User: The target is a colicin D immunity protein domain-containing protein from Actinomycetes.

Target sequence: MYDQRLLAAAQRILDGDDSANAVSALEGVLLDDYPDDERFDDLLEAVTLYAPGMRSPYIGRAEIRDAVRQALNAVDPDQ

Starting minibinder: SVLREIYEKYVAAIERNPKRASRIYIAFLRELREALEGLIAAGYAEEGIREFEELKARGKEVLERAR

Here is the predicted structure of the unmutated complex.
């Protein structure tokens, strides 16, 4: 079972809003509701390195969406 | 170097409190990114990026061992 706030913040990004505000909102939910949850280490790393338009070692829009998608699969693998 | 000092602080912190490993790792990444941005601005981008990538990879290994 997953938190509705997490789903809303993640879906916002998957729907195309990868603004700094959208990513910061996702980060806030993860830190507030899922502190120290290792399932989100990779997503939090991606959030920390997110800087679209900058070069290595930063990540862009495709990478942040991929990180979000991977994290949602890890939380609810209902396959 | 400044990046290595940040890394050594992180290793000590995660050793003291491994149950907080995820938040300690993210704080480490934030400090490392901030220091790298300073190095890039000062003209040390190539050296800074190389060391950043090395220490991030080593830091990830430390995180995984702490679990």
């Amino acid at each position: 079972m997953y938190d509705q706030r997490l789903l809303a913040a993640a879906q916002r990004i998957l729907d195309g809003d990868d603004s700094a505000n959208a990513v910061s909102a996702l980060e806030g939910v993860l830190l507030d509701d899922y502190p120290d949850d290792e399932r989100f280490d990779d997503l939090l790393e991606a959030v920390t390195l997110y800087a679209p338009g900058m070069r290595s070692p930063y990540i862009g829009r495709a990478e942040i969406r991929d990180a979000v998608r991977q994290a949602l699969n890890a939380v609810d693998p209902d396959q | 170097s400044v990046l290595r000092e940040i890394y050594e602080k992180y290793v000590a912190a995660i050793e003291r409190n491994p149950k907080r490993a995820s938040r300690i790792y993210i704080a480490f990444l934030r400090e490392l990114r901030e220091a790298l941005e300073g190095l890039i601005a000062a003209g040390y981008a190539e050296e800074g990026i190389r060391e950043f990538e090395e220490l991030k990879a080593r830091g990830k290994e430390v995180l995984e061992r702490a679990r």

All structures and binding effects here are computed, not measured.

Tag the binder's Arg23Ser/Leu63Ser variant: better, worse or tie?

Reply: Worse, by prediction. In binder helix 2, Arg23 forms a salt bridge with target Asp36, which serine replaces with hydrogen bonds. In helix 3, Ser63 gives up leucine's marginal contact with target Asp41. The lost charge pairing may be the cost, though the two mutations are not separated. The start remains the running best.

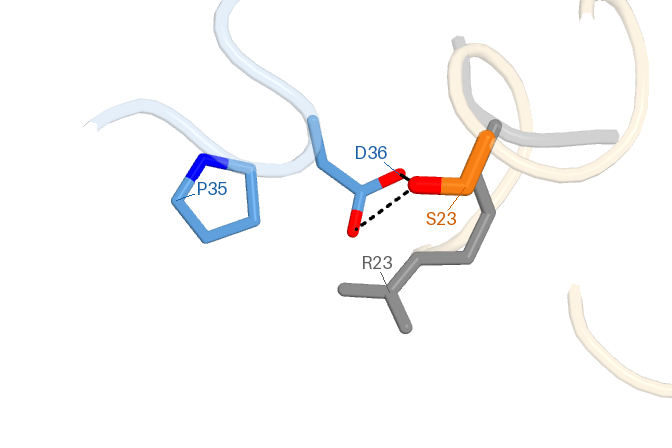
Arg23Ser beside target Pro35 and Asp36, with the old side chain gray, the new one orange and target residues blue. Dashes in these pictures mark polar contacts in a single prediction; some don't hold up in repeat predictions, and the text doesn't count them.

User: What is predicted to happen to binding when the binder carries Arg20His/Glu37Tyr?

Reply: It probably deteriorates. His20, in a binder loop, gains a hydrogen bond to target Asp36, and Tyr37 rests against target Tyr58, where both original residues made only glancing contact. Losses elsewhere may outweigh these gains, including binder Phe52's packing against target Leu49.

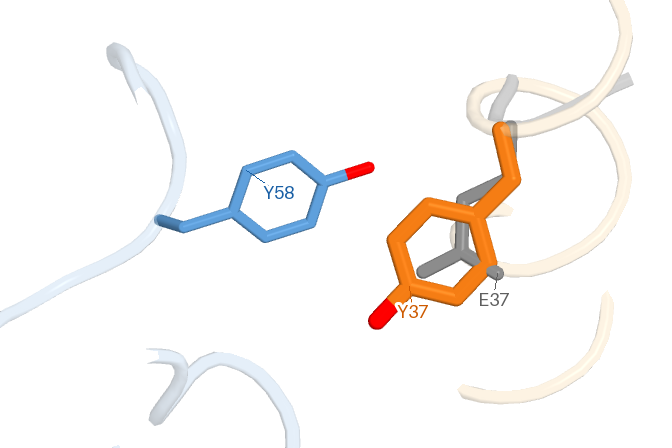
Glu37Tyr beside target Tyr58.

User: What's Ser22His/Glu37Trp expected to do to binding?

Reply: Likely diminish it. His22 keeps serine's contacts with target Asp36 and Asp41 and adds target Pro35, while Trp37 lies against target Met54 and Tyr58. Binder Glu53 loses its hydrogen bond to target Ser56, but the contacts mostly grow and do not explain the decline.

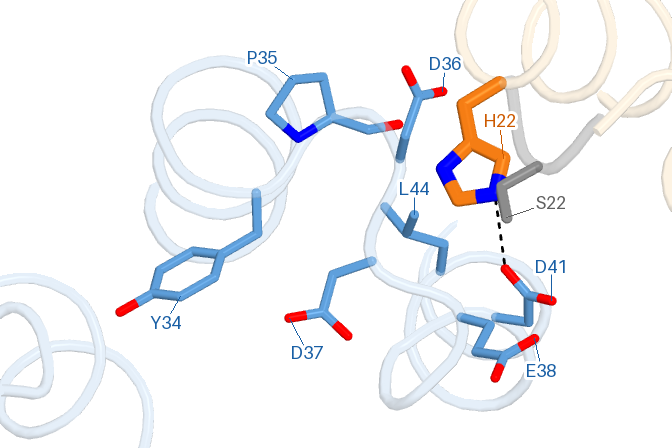
Ser22His among target residues including Pro35, Asp36 and Asp41.

User: Is Arg33Ser/Leu36Trp enhancing, neutral or detrimental for affinity?

Reply: Detrimental, as modelled. From helix 2, binder Arg33 hydrogen-bonds to the backbone of target Thr48 and Tyr50. Serine still contacts target Tyr58 but loses those bonds, presumably for lack of reach. Trp36 sits against target Pro57 as leucine did, so its bulk brings no new partner.

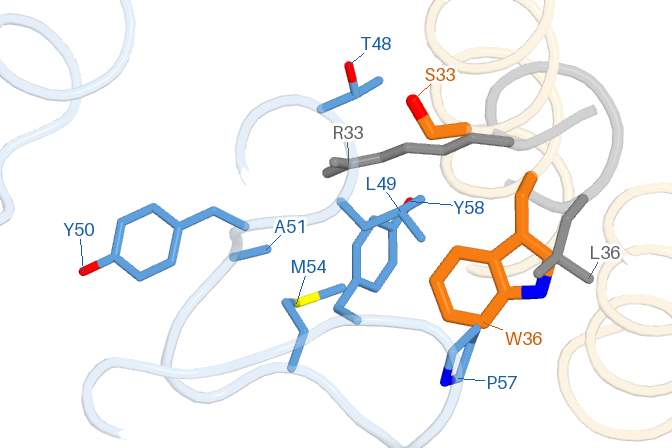
Arg33Ser/Leu36Trp near target Thr48, Tyr50, Pro57 and Tyr58.

User: Relative to the running best, would Arg33Thr/Lys60Asp be expected to raise or lower binding?

Reply: Lower it sharply, most likely. Thr33 also lacks arginine's bonds to the target backbone, and Asp60 in helix 3 loses lysine's salt bridges to target Asp42 and Glu45. The binder shifts position, and its Tyr25 no longer bonds to target Glu45. Placing a negative charge near this acidic patch plausibly compounds the loss of arginine.

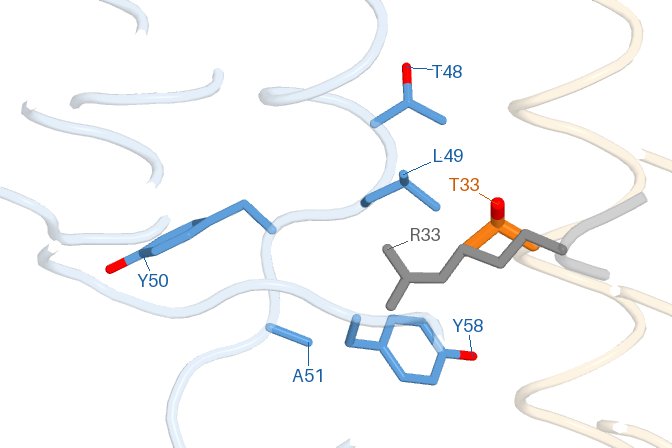
Arg33Thr near target Thr48, Tyr50 and Tyr58.

User: Would Lys19Phe/Leu29Phe bind better or worse than the running best?

Reply: It is predicted to bind worse. Binder loop position 19 only grazes target Asp36 with either side chain. Phe29 extends leucine's contact with target Glu45 to target Thr48 and Leu49, but binder Lys56 comes away from that leucine. The larger ring may crowd its neighbours.

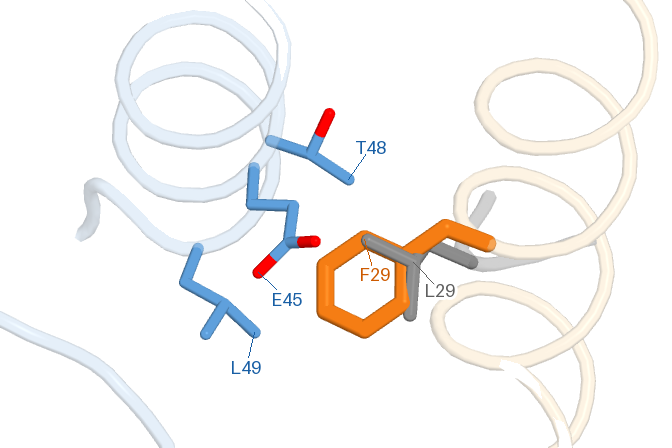
Leu29Phe beside target Glu45, Thr48 and Leu49.

User: Better, worse or tie for Ser22Gly/Tyr25Phe?

Reply: Worse is the prediction. Each mutation removes a hydroxyl from helix 2, and with it a hydrogen bond: Ser22's to target Asp41 and Tyr25's to target Glu45. Binder Arg67 also loses its salt bridge with target Glu38. These carboxylates seem to reward hydrogen-bond donors, and glycine may also loosen the helix.

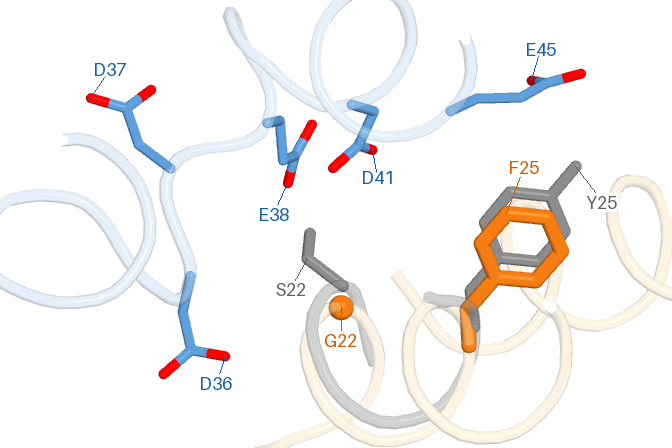
Ser22Gly/Tyr25Phe near target Asp36, Glu38, Asp41 and Glu45.

User: How is binding expected to respond to Arg30Met/Phe52His?

Reply: It probably deteriorates severely. In the running best, Arg30 pairs with target Glu27, and Phe52 in helix 3 covers target Leu49 and Pro57. The candidate cannot be placed reliably, so its contacts are unknown. Removing the charge or making the ring more polar could each contribute.

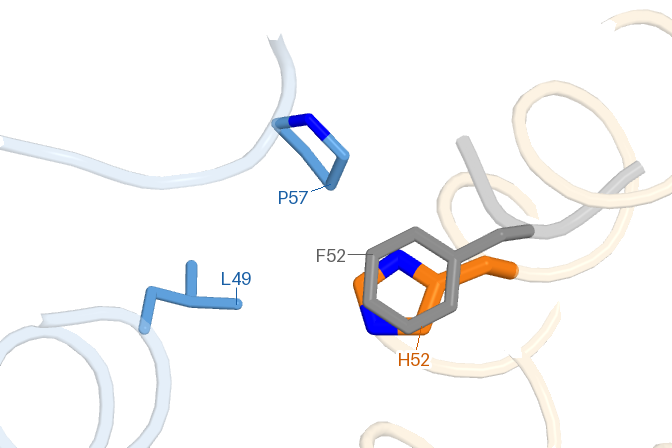
Phe52His with target Leu49 and Pro57.

User: What is the likely effect of Arg33Val/Glu37Leu?

Reply: It is predicted to diminish binding. Val33 contacts target Tyr58 but cannot replace arginine's bonds to target Thr48 and Tyr50, and Leu37 only brushes target Met54 and Tyr58. Binder Ser22 and Tyr25 lose their hydrogen bonds too, suggesting a disturbance along helix 2.

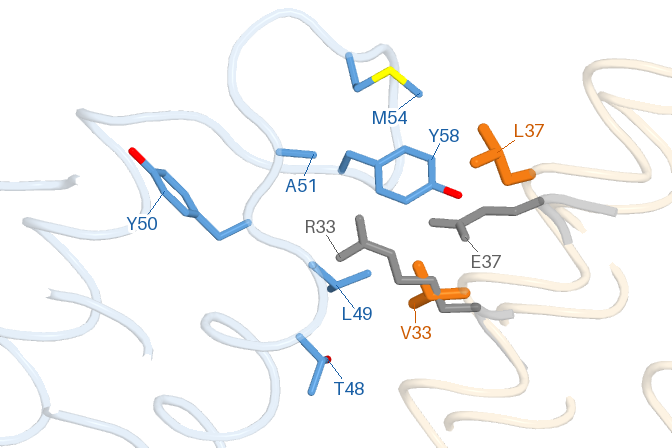
Arg33Val/Glu37Leu near target Thr48, Tyr50, Met54 and Tyr58.

User: Classify Arg20Gly/Leu29Ser: enhancing, neutral or detrimental?

Reply: Strongly detrimental to predicted affinity. Binder Arg20 hardly meets target Asp36 beforehand, whereas Leu29 sits against target Glu45. No dependable arrangement emerges for this candidate, so any cause is tentative: serine may leave a packing gap, and glycine may make the loop too flexible.

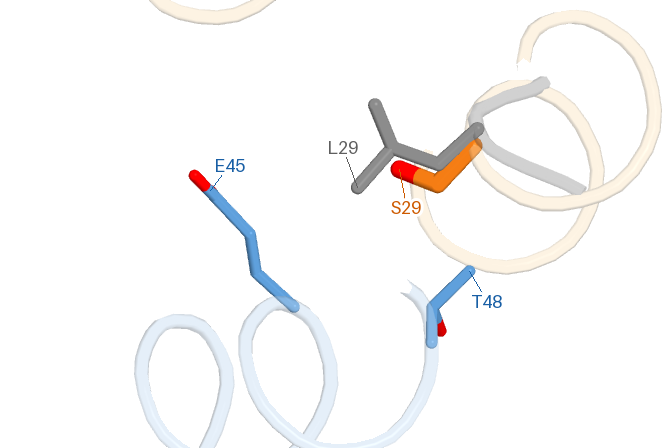
Leu29Ser, laid onto the earlier design's pose, beside target Glu45 and Thr48.

User: Would Ile26Tyr/Arg33Phe be expected to raise or lower binding?

Reply: Lower it greatly, most likely. Binder Ile26 normally nestles against target Leu44, where tyrosine may be too large, and a phenylalanine side chain cannot donate Arg33's hydrogen bonds. Both explanations rest on the old contacts, since the candidate's placement is uncertain.

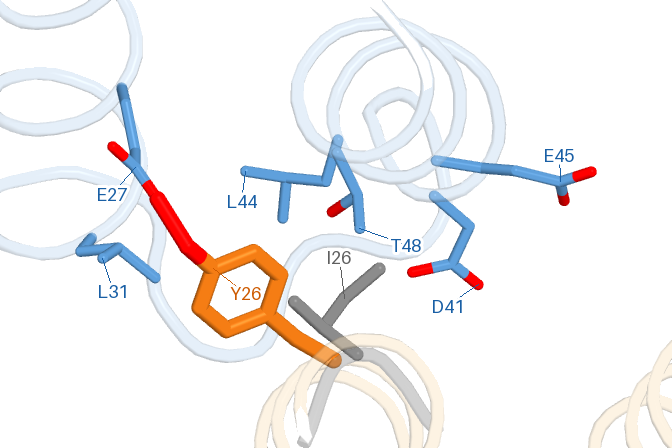
Ile26Tyr among target residues including Leu31, Leu44 and Thr48.

User: Does Arg30Gln/Phe52Val bind better or worse than the running best?

Reply: Far worse, as computed. Neutral Gln30 loses the salt bridge to target Glu27. Val52 only skims target Pro57, where phenylalanine covered both it and target Leu49. A charge pair and a hydrophobic contact disappear together, and either could account for much of the drop.

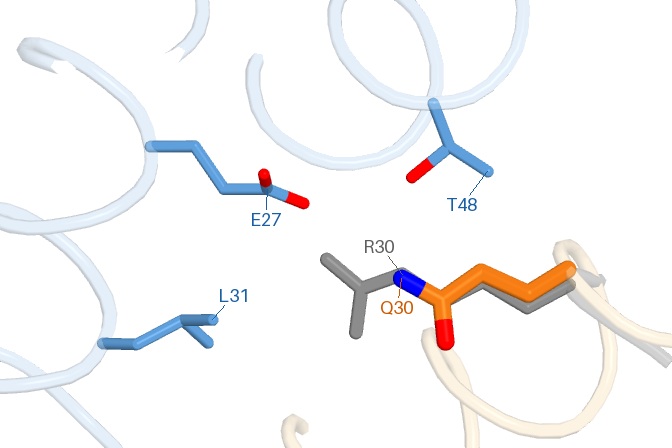
Arg30Gln near target Glu27, Leu31 and Thr48.

User: Which tag fits Tyr25Phe/Leu36Ala: better, worse or tie?

Reply: Worse, in the prediction. Phe25 again lacks the hydrogen bond to target Glu45. Ala36 loses leucine's contact with target Pro57, and binder Ile49 leaves that proline as well. New bonds from the binder backbone to target Asp36 apparently do not compensate.

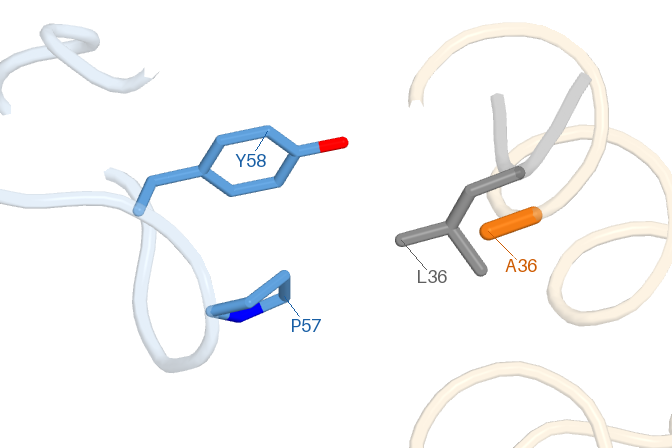
Leu36Ala beside target Pro57 and Tyr58.

User: What happens to predicted binding with Arg23Ile/Glu37Met?

Reply: It probably weakens. Ile23 trades the salt bridge with target Asp36 for faint contact with target Leu31 and Pro35. Met37 settles against target Tyr58, while binder Glu53 loses its bond to target Ser56. As with Ser23, the missing positive charge is a plausible cause.

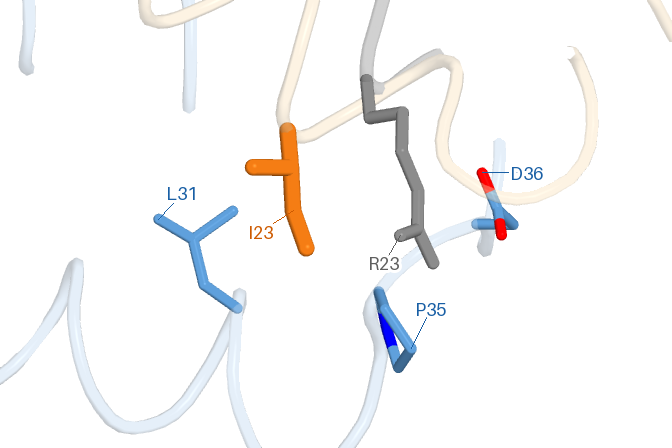
Arg23Ile near target Leu31, Pro35 and Asp36.

User: What's Arg30Lys/Leu63Arg expected to do to binding?

Reply: Likely enhance it. Lys30 preserves the salt bridge to target Glu27. Arg63 lies against target Asp41 and forms a salt bridge where leucine scarcely reached. Binder Leu29 also gains contact with target Leu49, although binder Glu64 comes near the like-charged target Asp41. The added charge pair may explain the gain, but neither mutation is tested alone. Both carry forward into the new running best.

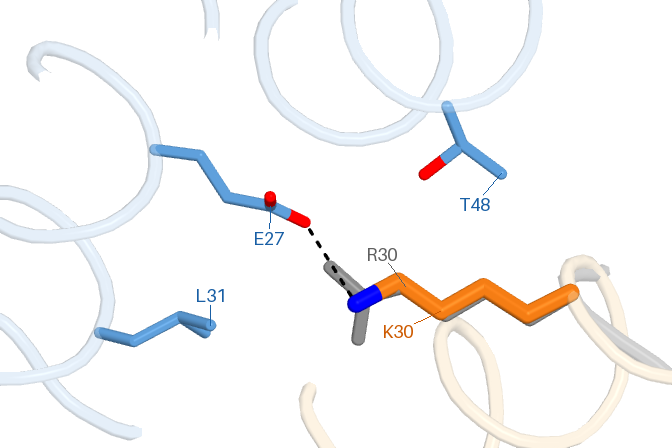
Arg30Lys near target Glu27, Leu31 and Thr48.

User: Classify Glu37Asp/Glu53Leu on that background: enhancing, neutral or detrimental?

Reply: Enhancing, by prediction. The shorter Asp37 hydrogen-bonds to target Tyr58, which glutamate only grazed. Leu53 gives up the bond to target Ser56 and makes little contact beyond a touch on target Pro57. Binder Leu36 and Ile40 now close against target Tyr58, and binder Lys30 against target Thr48. A snugger fit around the tyrosine may outweigh the lost bond, though credit cannot be divided between the mutations. Both join the running best.

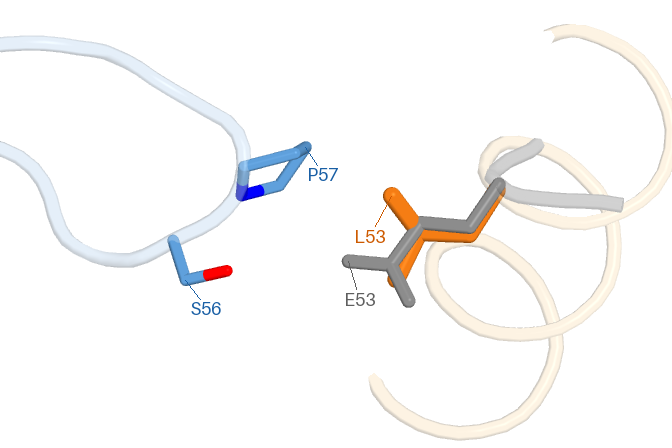
Glu53Leu beside target Ser56 and Pro57.

User: Which design is best overall, and what does this target want from a binder?

Reply: The best carries Arg30Lys/Glu37Asp/Glu53Leu/Leu63Arg. It is predicted to bind far better than the start, with a confidently modelled interface.

Final sequence: SVLREIYEKYVAAIERNPKRASRIYIAFLKELREALDGLIAAGYAEEGIREFLELKARGKEVRERAR

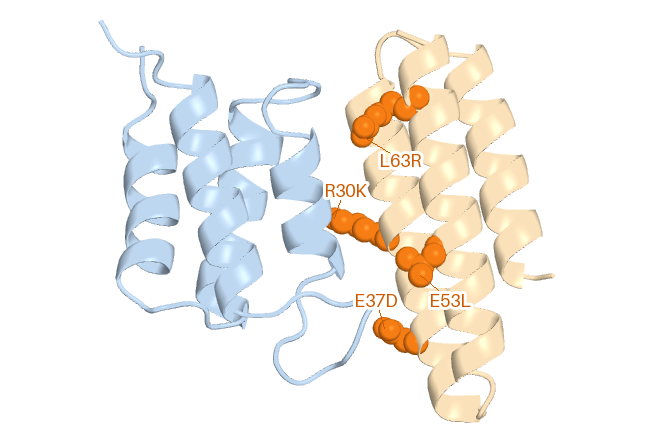
The whole final complex, with the target pale blue, the binder pale orange and side chains that differ from the start as orange spheres.

The predictions favor positive side chains facing the target's acidic residues. Binder Arg20 and Arg23 pair with target Asp36, binder Lys30 with target Glu27, and binder Lys56 and Lys60 with target Glu45. Binder Arg63 and Arg67 meet target Asp41, with Arg67 also reaching target Glu38.

They also favor well-placed hydrogen bonds: hydroxyls at binder positions 22 and 25 for target Asp41 and Glu45, arginine at 33 for the backbone of target Thr48 and Tyr50, and aspartate at 37 for target Tyr58.

Hydrophobic packing completes the interface. Binder Ile26 meets target Leu44, binder Leu29 and Phe52 cover target Leu49, and binder Leu36, Ile40, Ile49 and Phe52 gather around the target's Pro57 and Tyr58 loop.

Because every candidate changes two residues, lessons about single positions remain inferences. The predictions disfavor replacing binder Arg33, removing positive charge at 23, 30 or 60, stripping the hydroxyls at 22 and 25, or shrinking the hydrophobic side chains at 29, 36 and 52. Extra bulk is no sure remedy: candidates with aromatic rings at 26, 29 or 36, or large hydrophobic residues at 37, are all predicted to bind worse, even where they add contacts.